# Designing a minibinder for an anti-sigma factor antagonist

The target is an anti-sigma factor antagonist from Balneolales.

Target sequence: MKLDLQQNEDYALLTPHASKLDSTVAPDLKSNIILLGNTFDTGGLIINLENVEFADSSGLSALLLAFRMYRDSGRTLVLCCLQERVQKLLDISQLTNSFIIKERLDEAIEVFTAYESDDDEDADDDDDF

Starting binder: SREELKRKADEKTDELIEKYENRFEDEELKEEFRVAMEAAGLGAKHIMIEQGVEYEDEEEFDEKFREARKKAFEKVAKHLNFSEKVKEIVMNN

Folding the sequences together gives this model.
């Protein structure tokens, strides 16, 4: 199947091009998830579902594989850009609260860009005041 | 506590998968079973958290979690196709 794969020090980004995550594409998606999870020791994975209009149990199995793999390794999985039917599938399946879901890609990226809040810990307080 | 409930739910789901997955010789059926049981377990965890259930007693937790898994899986099974053998094991355990 066609997909985009990007990675950097902080995360891998996987963007399937398929409009349907079904039995015709789920095996390839799973293979890429397994490859990423075992080959690259990044802090996590973003799956960008912007092109996906529909998913069935095969597609769900791929998402749950990613969930288990990243949970078990202490890494973070983020889903983003869910279209209405895919969001409804997760809602009906009561899985929405088990995934980290962001509306936009930049919000998903922000999960992995550890930023600024830690820098505030520089207490200005040289006790030489 | 809520965190202990979440941990116990995950542990029980993993136990059930390990206990029953080898009843399937086909790797595709094993994966289907893992999906089904994991969806049931995750849905049940959410239901129990929404109901304010806390972990206090393992026997009470196991009973409530089993009932919640059954309800959660019935919803998933209306929208996703699972083989009858997979449904039988998930619904009865």
């Amino acid at each position: 199947m066609k997909l985009d794969l990007q990675q950097n020090e902080d995360y891998a980004l996987l963007t399937p091009h398929a409009s349907k995550l079904d039995s015709t594409v789920a095996p390839d998606l799973k293979s890429n998830i397994i490859l990423l999870g075992n080959t690259f020791d990044t802090g996590g994975l973003i799956i960008n579902l912007e092109n996906v209009e529909f998913a069935d149990s095969s597609g769900l199995s791929a998402l749950l594989l990613a969930f288990r793999m990243y949970r078990d390794s202490g890494r973070t999985l983020v889903l983003c850009c869910l279209q209405e039917r895919v969001q409804k599938l997760l809602d009906i399946s009561q899985l929405t609260n088990s995934f980290i879901i962001k509306e936009r890609l930049d919000e998903a990226i922000e999960v992995f860009t550890a930023y600024e809040s830690d820098d505030d810990e520089d207490a200005d307080d040289d006790d030489d005041f | 506590s809520r965190e202990e409930l979440k941990r116990k739910a995950d542990e029980k789901t993993d136990e059930l998968i390990e206990k029953y997955e080898n009843r399937f010789e086909d790797e595709e059926l094993k994966e289907e079973f893992r999906v089904a049981m994991e969806a049931a377990g995750l849905g049940a965890k959410h239901i129990m958290i929404e109901q304010g259930v806390e972990y206090e007693d393992e026997e009470e937790f196991d009973e409530k979690f089993r009932e919640a898994r059954k309800k959660a899986f019935e919803k998933v099974a209306k929208h996703l196709n699972f083989s009858e053998k997979v449904k039988e094991i998930v619904m009865n355990n």

All structures and binding effects described here are predicted by computation rather than measured in a laboratory.

## 1. E31W+E38K

How does the starting binder respond to E31W+E38K, both in helix 2?

Result: It becomes a far poorer predicted binder. Binder E31 originally forms a salt bridge with target R68, and binder E38 with target R68 and R71. The variant cannot be placed reliably on the target. Removing both acids and bringing a positive lysine near the arginines probably turns attraction into repulsion.

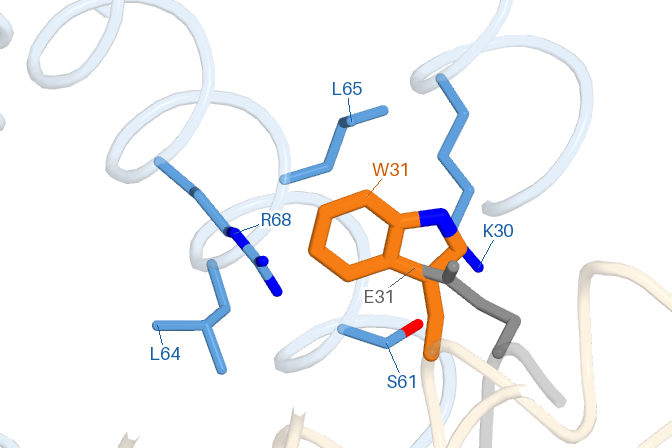
E31W is shown with target K30, S61 and R68, with the old side chain gray, the new one orange and target residues blue. These views use one predicted model apiece and draw its polar contacts as dashes; the discussion ignores those that don't recur across predictions.

## 2. V35A+E38N

What does V35A+E38N, also in helix 2, do to the starting design?

Result: It is predicted to impair binding, and no dependable complex emerges. Binder V35 originally rests against target S61. Alanine offers less packing surface, and neutral asparagine cannot make the salt bridges of binder E38, so either swap could be responsible.

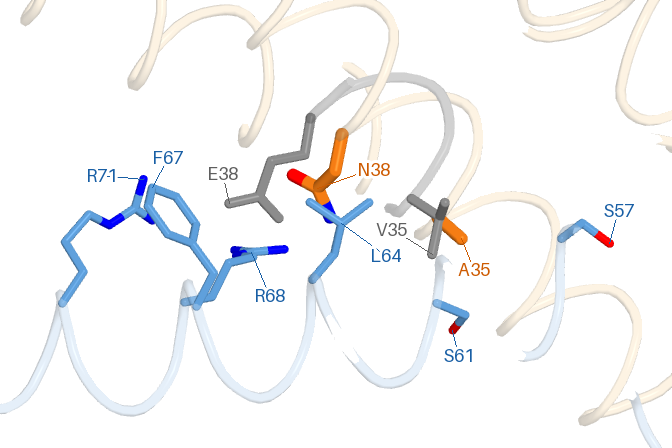
V35A and E38N appear with target S61, R68 and R71.

## 3. E38R+L42Y

How does the helix 2 pair E38R+L42Y compare with the start?

Result: It is expected to be a much weaker binder, with no trustworthy placement. Binder L42 originally nestles against target F67, L95 and S98. Tyrosine may be too bulky for this largely hydrophobic patch, while the new arginine may repel target R68 and R71.

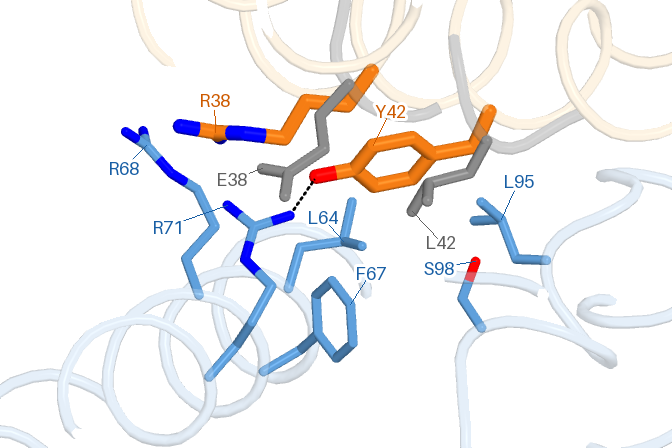
E38R and L42Y are drawn with target F67, R68, R71 and L95.

## 4. E38V+L42I+G43A+L80M

What follows from E38V+L42I+G43A+L80M, which alters helix 2 and the loop after helix 3?

Result: This is a far poorer predicted binder, so the start remains the best design so far. There, binder G43 grazes target Q94, and binder L80 lies against target D56, S57 and L89. The variant's position is too uncertain to interpret. Losing the charge of binder E38 is again a suspect, but the swaps cannot be separated.

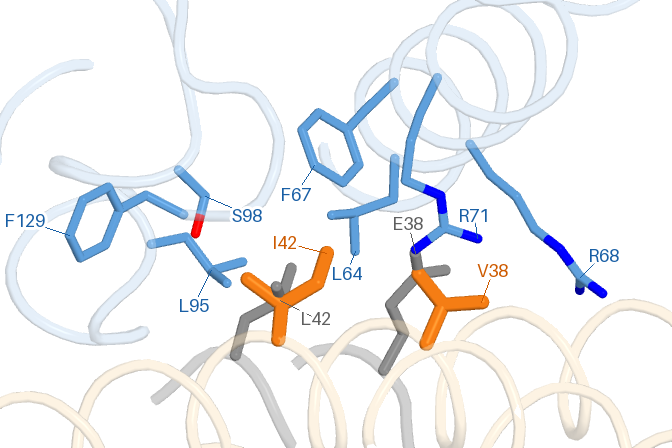
E38V and L42I appear with target F67, R68, R71 and L95.

## 5. E3R+V76L

What happens with E3R+V76L, in helices 1 and 3?

Result: The pair is predicted to improve binding and is carried forward. Binder R3 brushes target D126, whereas E3 had no steady contact. Binder L76 touches target S93 as valine did, and binder D14 loses its salt bridge to target R71. A positive charge near the target's acidic tail or fuller packing by leucine might account for the gain.

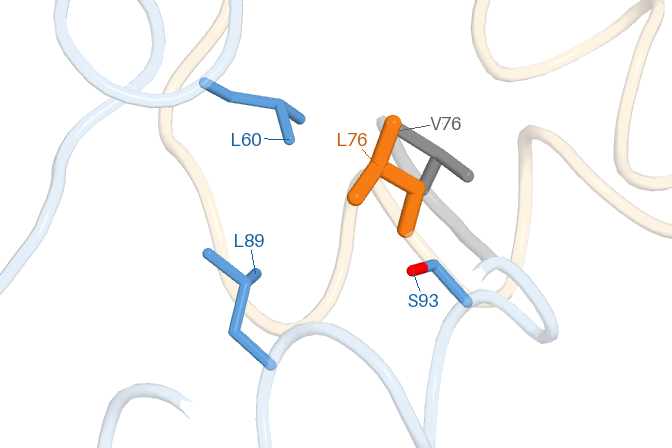
V76L is shown with target L60, L89 and S93.

## 6. D10V+L80V

How does the best design so far fare with D10V+L80V, in helix 1 and the loop after helix 3?

Result: It is expected to be a weaker binder, and the swaps are dropped. Binder D10's salt bridge with target R71 gives way to a glancing contact. Binder V80 still meets target S57 and L89 but, unlike leucine, misses D56. Both the lost polar interaction and the shorter reach may matter.

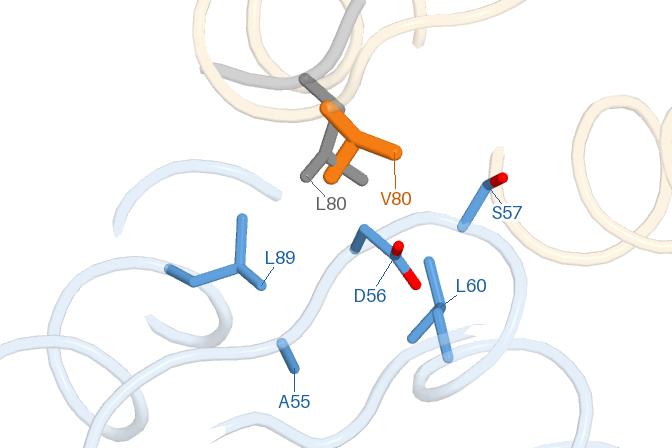
L80V is drawn with target D56, S57 and L89.

## 7. H79F

What is the effect of H79F in helix 3?

Result: The variant is a better predicted binder, and F79 is kept. Phenylalanine retains histidine's contacts with target L89 and I92 and adds target K88, while binder L76 now reaches target L60. The nonpolar ring probably suits these hydrophobic side chains and the hydrocarbon stretch of the lysine.

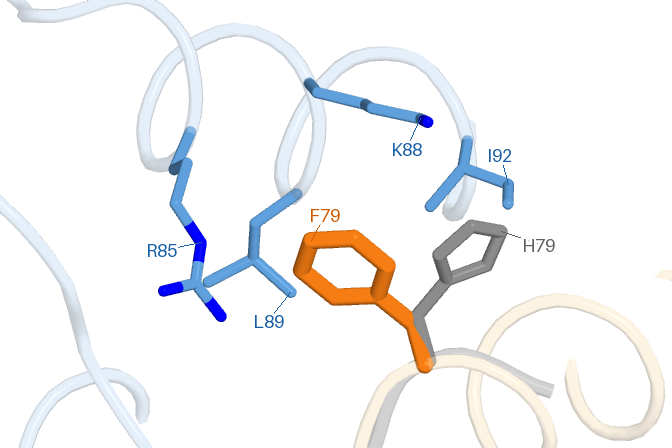
H79F appears with target K88, L89 and I92.

## 8. E38L

What does E38L in helix 2 do on its own?

Result: It is predicted to impair binding, so E38 stays. Leucine preserves the packing against target L64 and R68 but loses the salt bridge to R68, suggesting that the charge matters. Elsewhere, binder F82 leaves target S57, and binder H46 shifts its hydrogen bond from target S98 to N97.

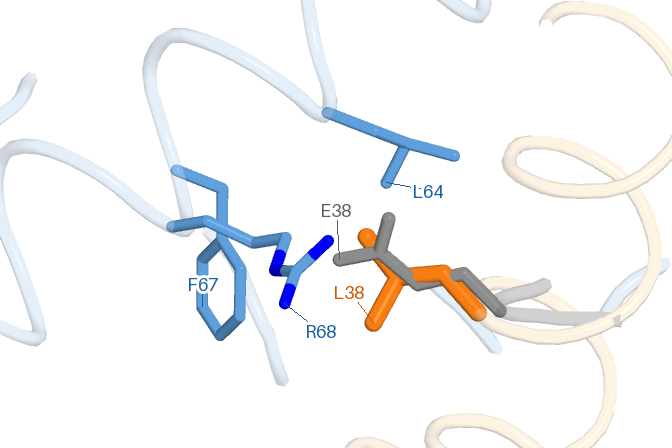
E38L is shown with target L64, F67 and R68.

## 9. H46S+K75G

How does H46S+K75G, in helices 2 and 3, change the prediction?

Result: The variant is expected to be a stronger binder, and both swaps are kept. Binder H46 had touched target Q94 and N97 and hydrogen-bonded to S98; serine only skims Q94 and N97. Binder K75 had leaned on target I92; glycine merely grazes I92 and S93. These reduced contacts do not explain the gain.

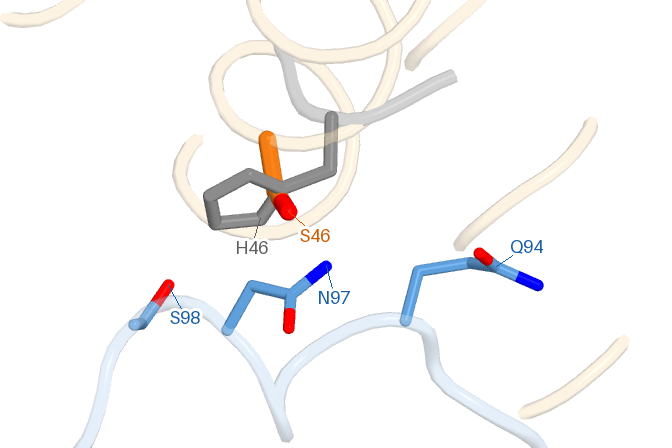
H46S is drawn with target Q94, N97 and S98.

## 10. A39V

What comes of A39V in helix 2?

Result: It is predicted to impair binding severely and is discarded. Valine touches target L95 as alanine does, and binder S46 gains a hydrogen bond to target N97. However, binder V35 and L76 lose target L60, and binder L80 loses target S57. The branched side chain probably wedges closely fitted surfaces apart.

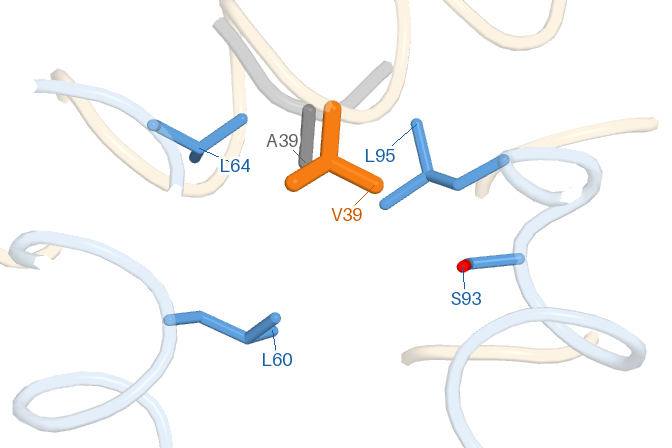
A39V appears with target L60, L64 and L95.

## 11. L42F+L80F

How does L42F+L80F, in helix 2 and the loop after helix 3, perform?

Result: It gives a far poorer predicted binder, so both leucines stay. Binder F42 keeps target F67 but trades L95 for L64, R68 and F129. Binder F80 adds target A55 to leucine's contacts. Meanwhile, binder V35 and L76 lose target L60, and binder E38 loses target L64, suggesting that the rings disturb the surrounding fit.

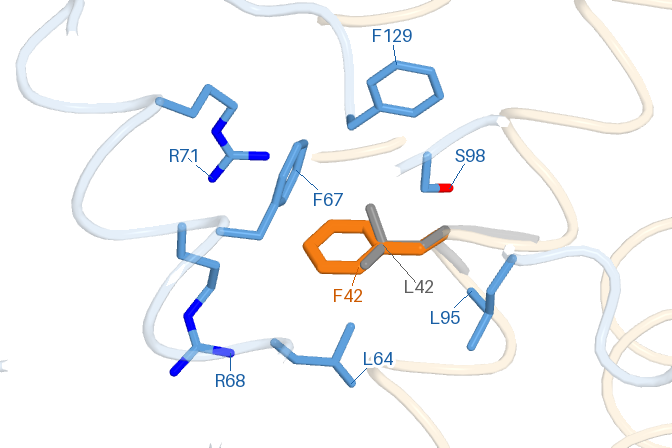
L42F is shown with target L64, F67, R68, L95 and F129.

## 12. L42F+G75S

What about L42F+G75S, in helices 2 and 3?

Result: This variant is expected to be a much weaker binder and is set aside. Binder F42 keeps target F67 and L95 and adds L64 and R68. Binder S75 grazes target I92 but, unlike glycine, not S93. The contacts offer no clear explanation, although two large setbacks sharing L42F cast suspicion on that swap.

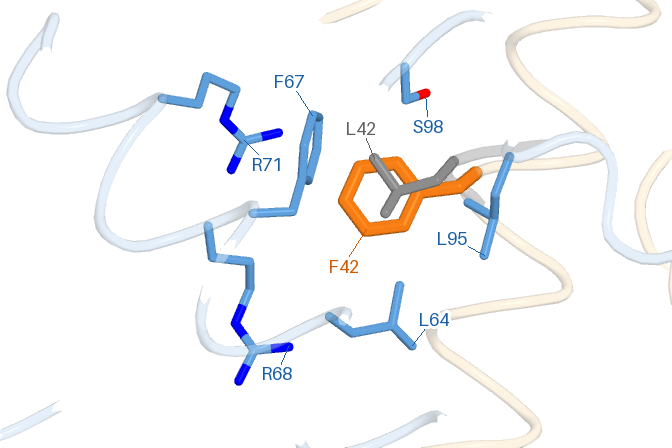
L42F is drawn with target L64, F67, R68 and L95.

## 13. E50Q

How does the design respond to E50Q in helix 2?

Result: Predicted binding is essentially unchanged, and the swap is not adopted here. Binder E50 hydrogen-bonds to target N97, whereas glutamine makes no lasting contact. That bond therefore seems to contribute little.

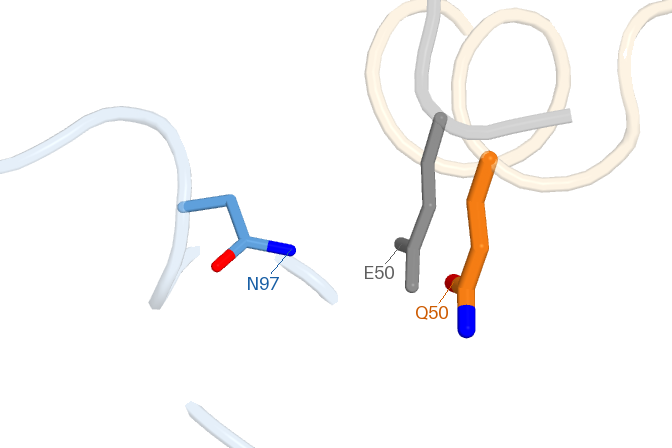
E50Q appears with target N97.

## 14. K45Q

What does K45Q in helix 2 do?

Result: It is predicted to improve binding and joins the best design so far. Neither lysine nor glutamine steadily touches the target. Binder S46 gains a hydrogen bond to the backbone of target Q94, while binder E38 loses its packing against target L64 and R68. The benefit may be indirect, perhaps from removing positive charge near target R71.

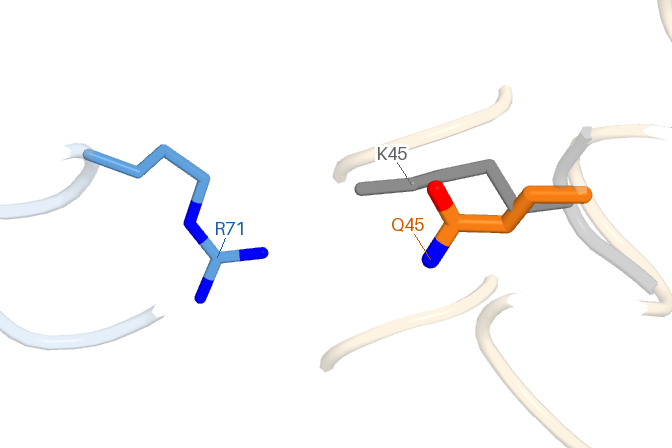
K45Q is shown with target R71.

## 15. K6R+S46N+K78F+L80S

What happens with K6R+S46N+K78F+L80S, spread over all three helices and the following loop?

Result: The variant is a far poorer predicted binder, lacks a reliable bound arrangement and is dropped. Beforehand, binder K6 has no steady contact, S46 bonds to the backbone of target Q94, and binder K78 rests on target I92. Small, polar serine probably cannot replace binder L80 against target D56, S57 and L89, though any of the swaps could contribute.

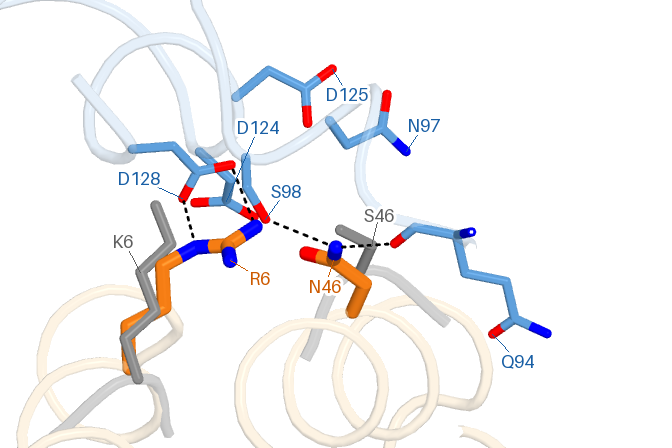
S46N and K6R are drawn with target Q94, N97, D124 and D125.

## 16. D10Q+A44G+E50Q+N81D

How does D10Q+A44G+E50Q+N81D, in helices 1 and 2 and the loop after helix 3, fare?

Result: It is expected to be a stronger binder, and all four swaps are kept. Binder Q10 replaces a salt bridge to target R71 with a hydrogen bond and packing, so a neutral polar partner may suffice there. Binder positions 44 and 81 make no steady contact before or after, and position 50 still only brushes target N97. Binder A72 gains contact with target Q94 as binder S46 loses its bond there. No single swap can be credited.

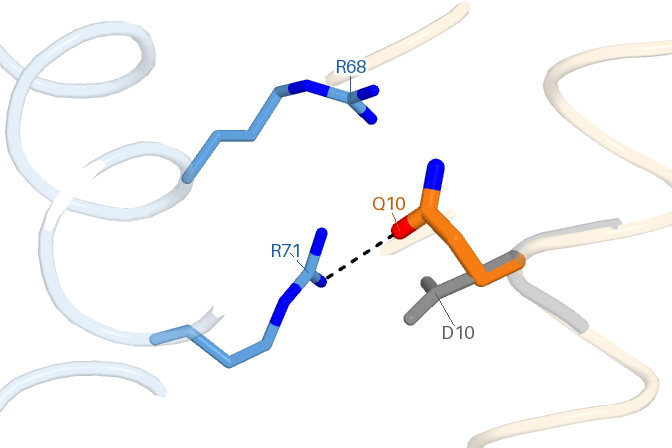
D10Q appears with target R68 and R71.

## The final design and what this target favors

The overall best design carries E3R+D10Q+A44G+K45Q+H46S+E50Q+K75G+V76L+H79F+N81D. It is a far better predicted binder than the start, and its interface is modelled with confidence.

Final binder: SRRELKRKAQEKTDELIEKYENRFEDEELKEEFRVAMEAAGLGGQSIMIQQGVEYEDEEEFDEKFREARKKAFEGLAKFLDFSEKVKEIVMNN

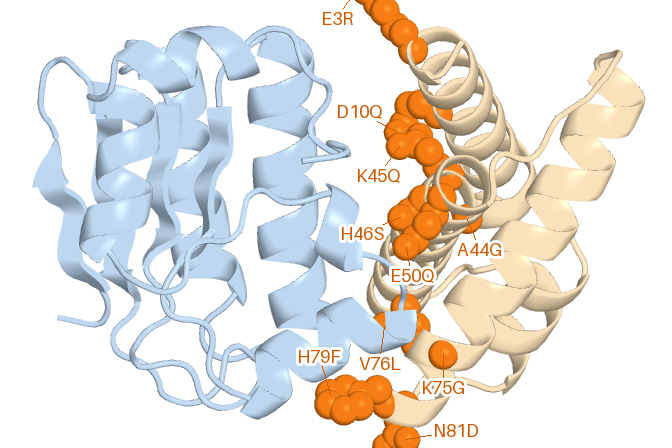
The final complex shows the target in pale blue, the binder in pale orange and side chains that differ from the start as orange spheres.

The predictions favor a closely fitted hydrophobic center. On binder helix 2, V35 meets target S57, L60 and S61, while binder L42 meets target F67 and L95. On helix 3, binder L76 reaches target L60 and S93, and the aromatic binder F79 covers target K88, L89 and I92. In the loop, binder L80 spans target D56, S57 and L89. Binder I47 and A72 add packing against target Q94.

Around this center, the predictions favor acidic or polar partners for the target's basic residues. In the final model, binder Q10 pairs with target R71, binder D14 with target R68, and binder E31 with target K30. Glutamate is also favored at binder position 38: although it is not among the main final contacts, every variant replacing it is a poorer predicted binder.

The predictions argue against positive charge facing target R68 and R71, and against enlarging binder A39 to valine. They also favor keeping leucine at binder positions 42 and 80, though replacements there appear only alongside other swaps. Added bulk can create local contacts while costing the wider fit, especially around target L60.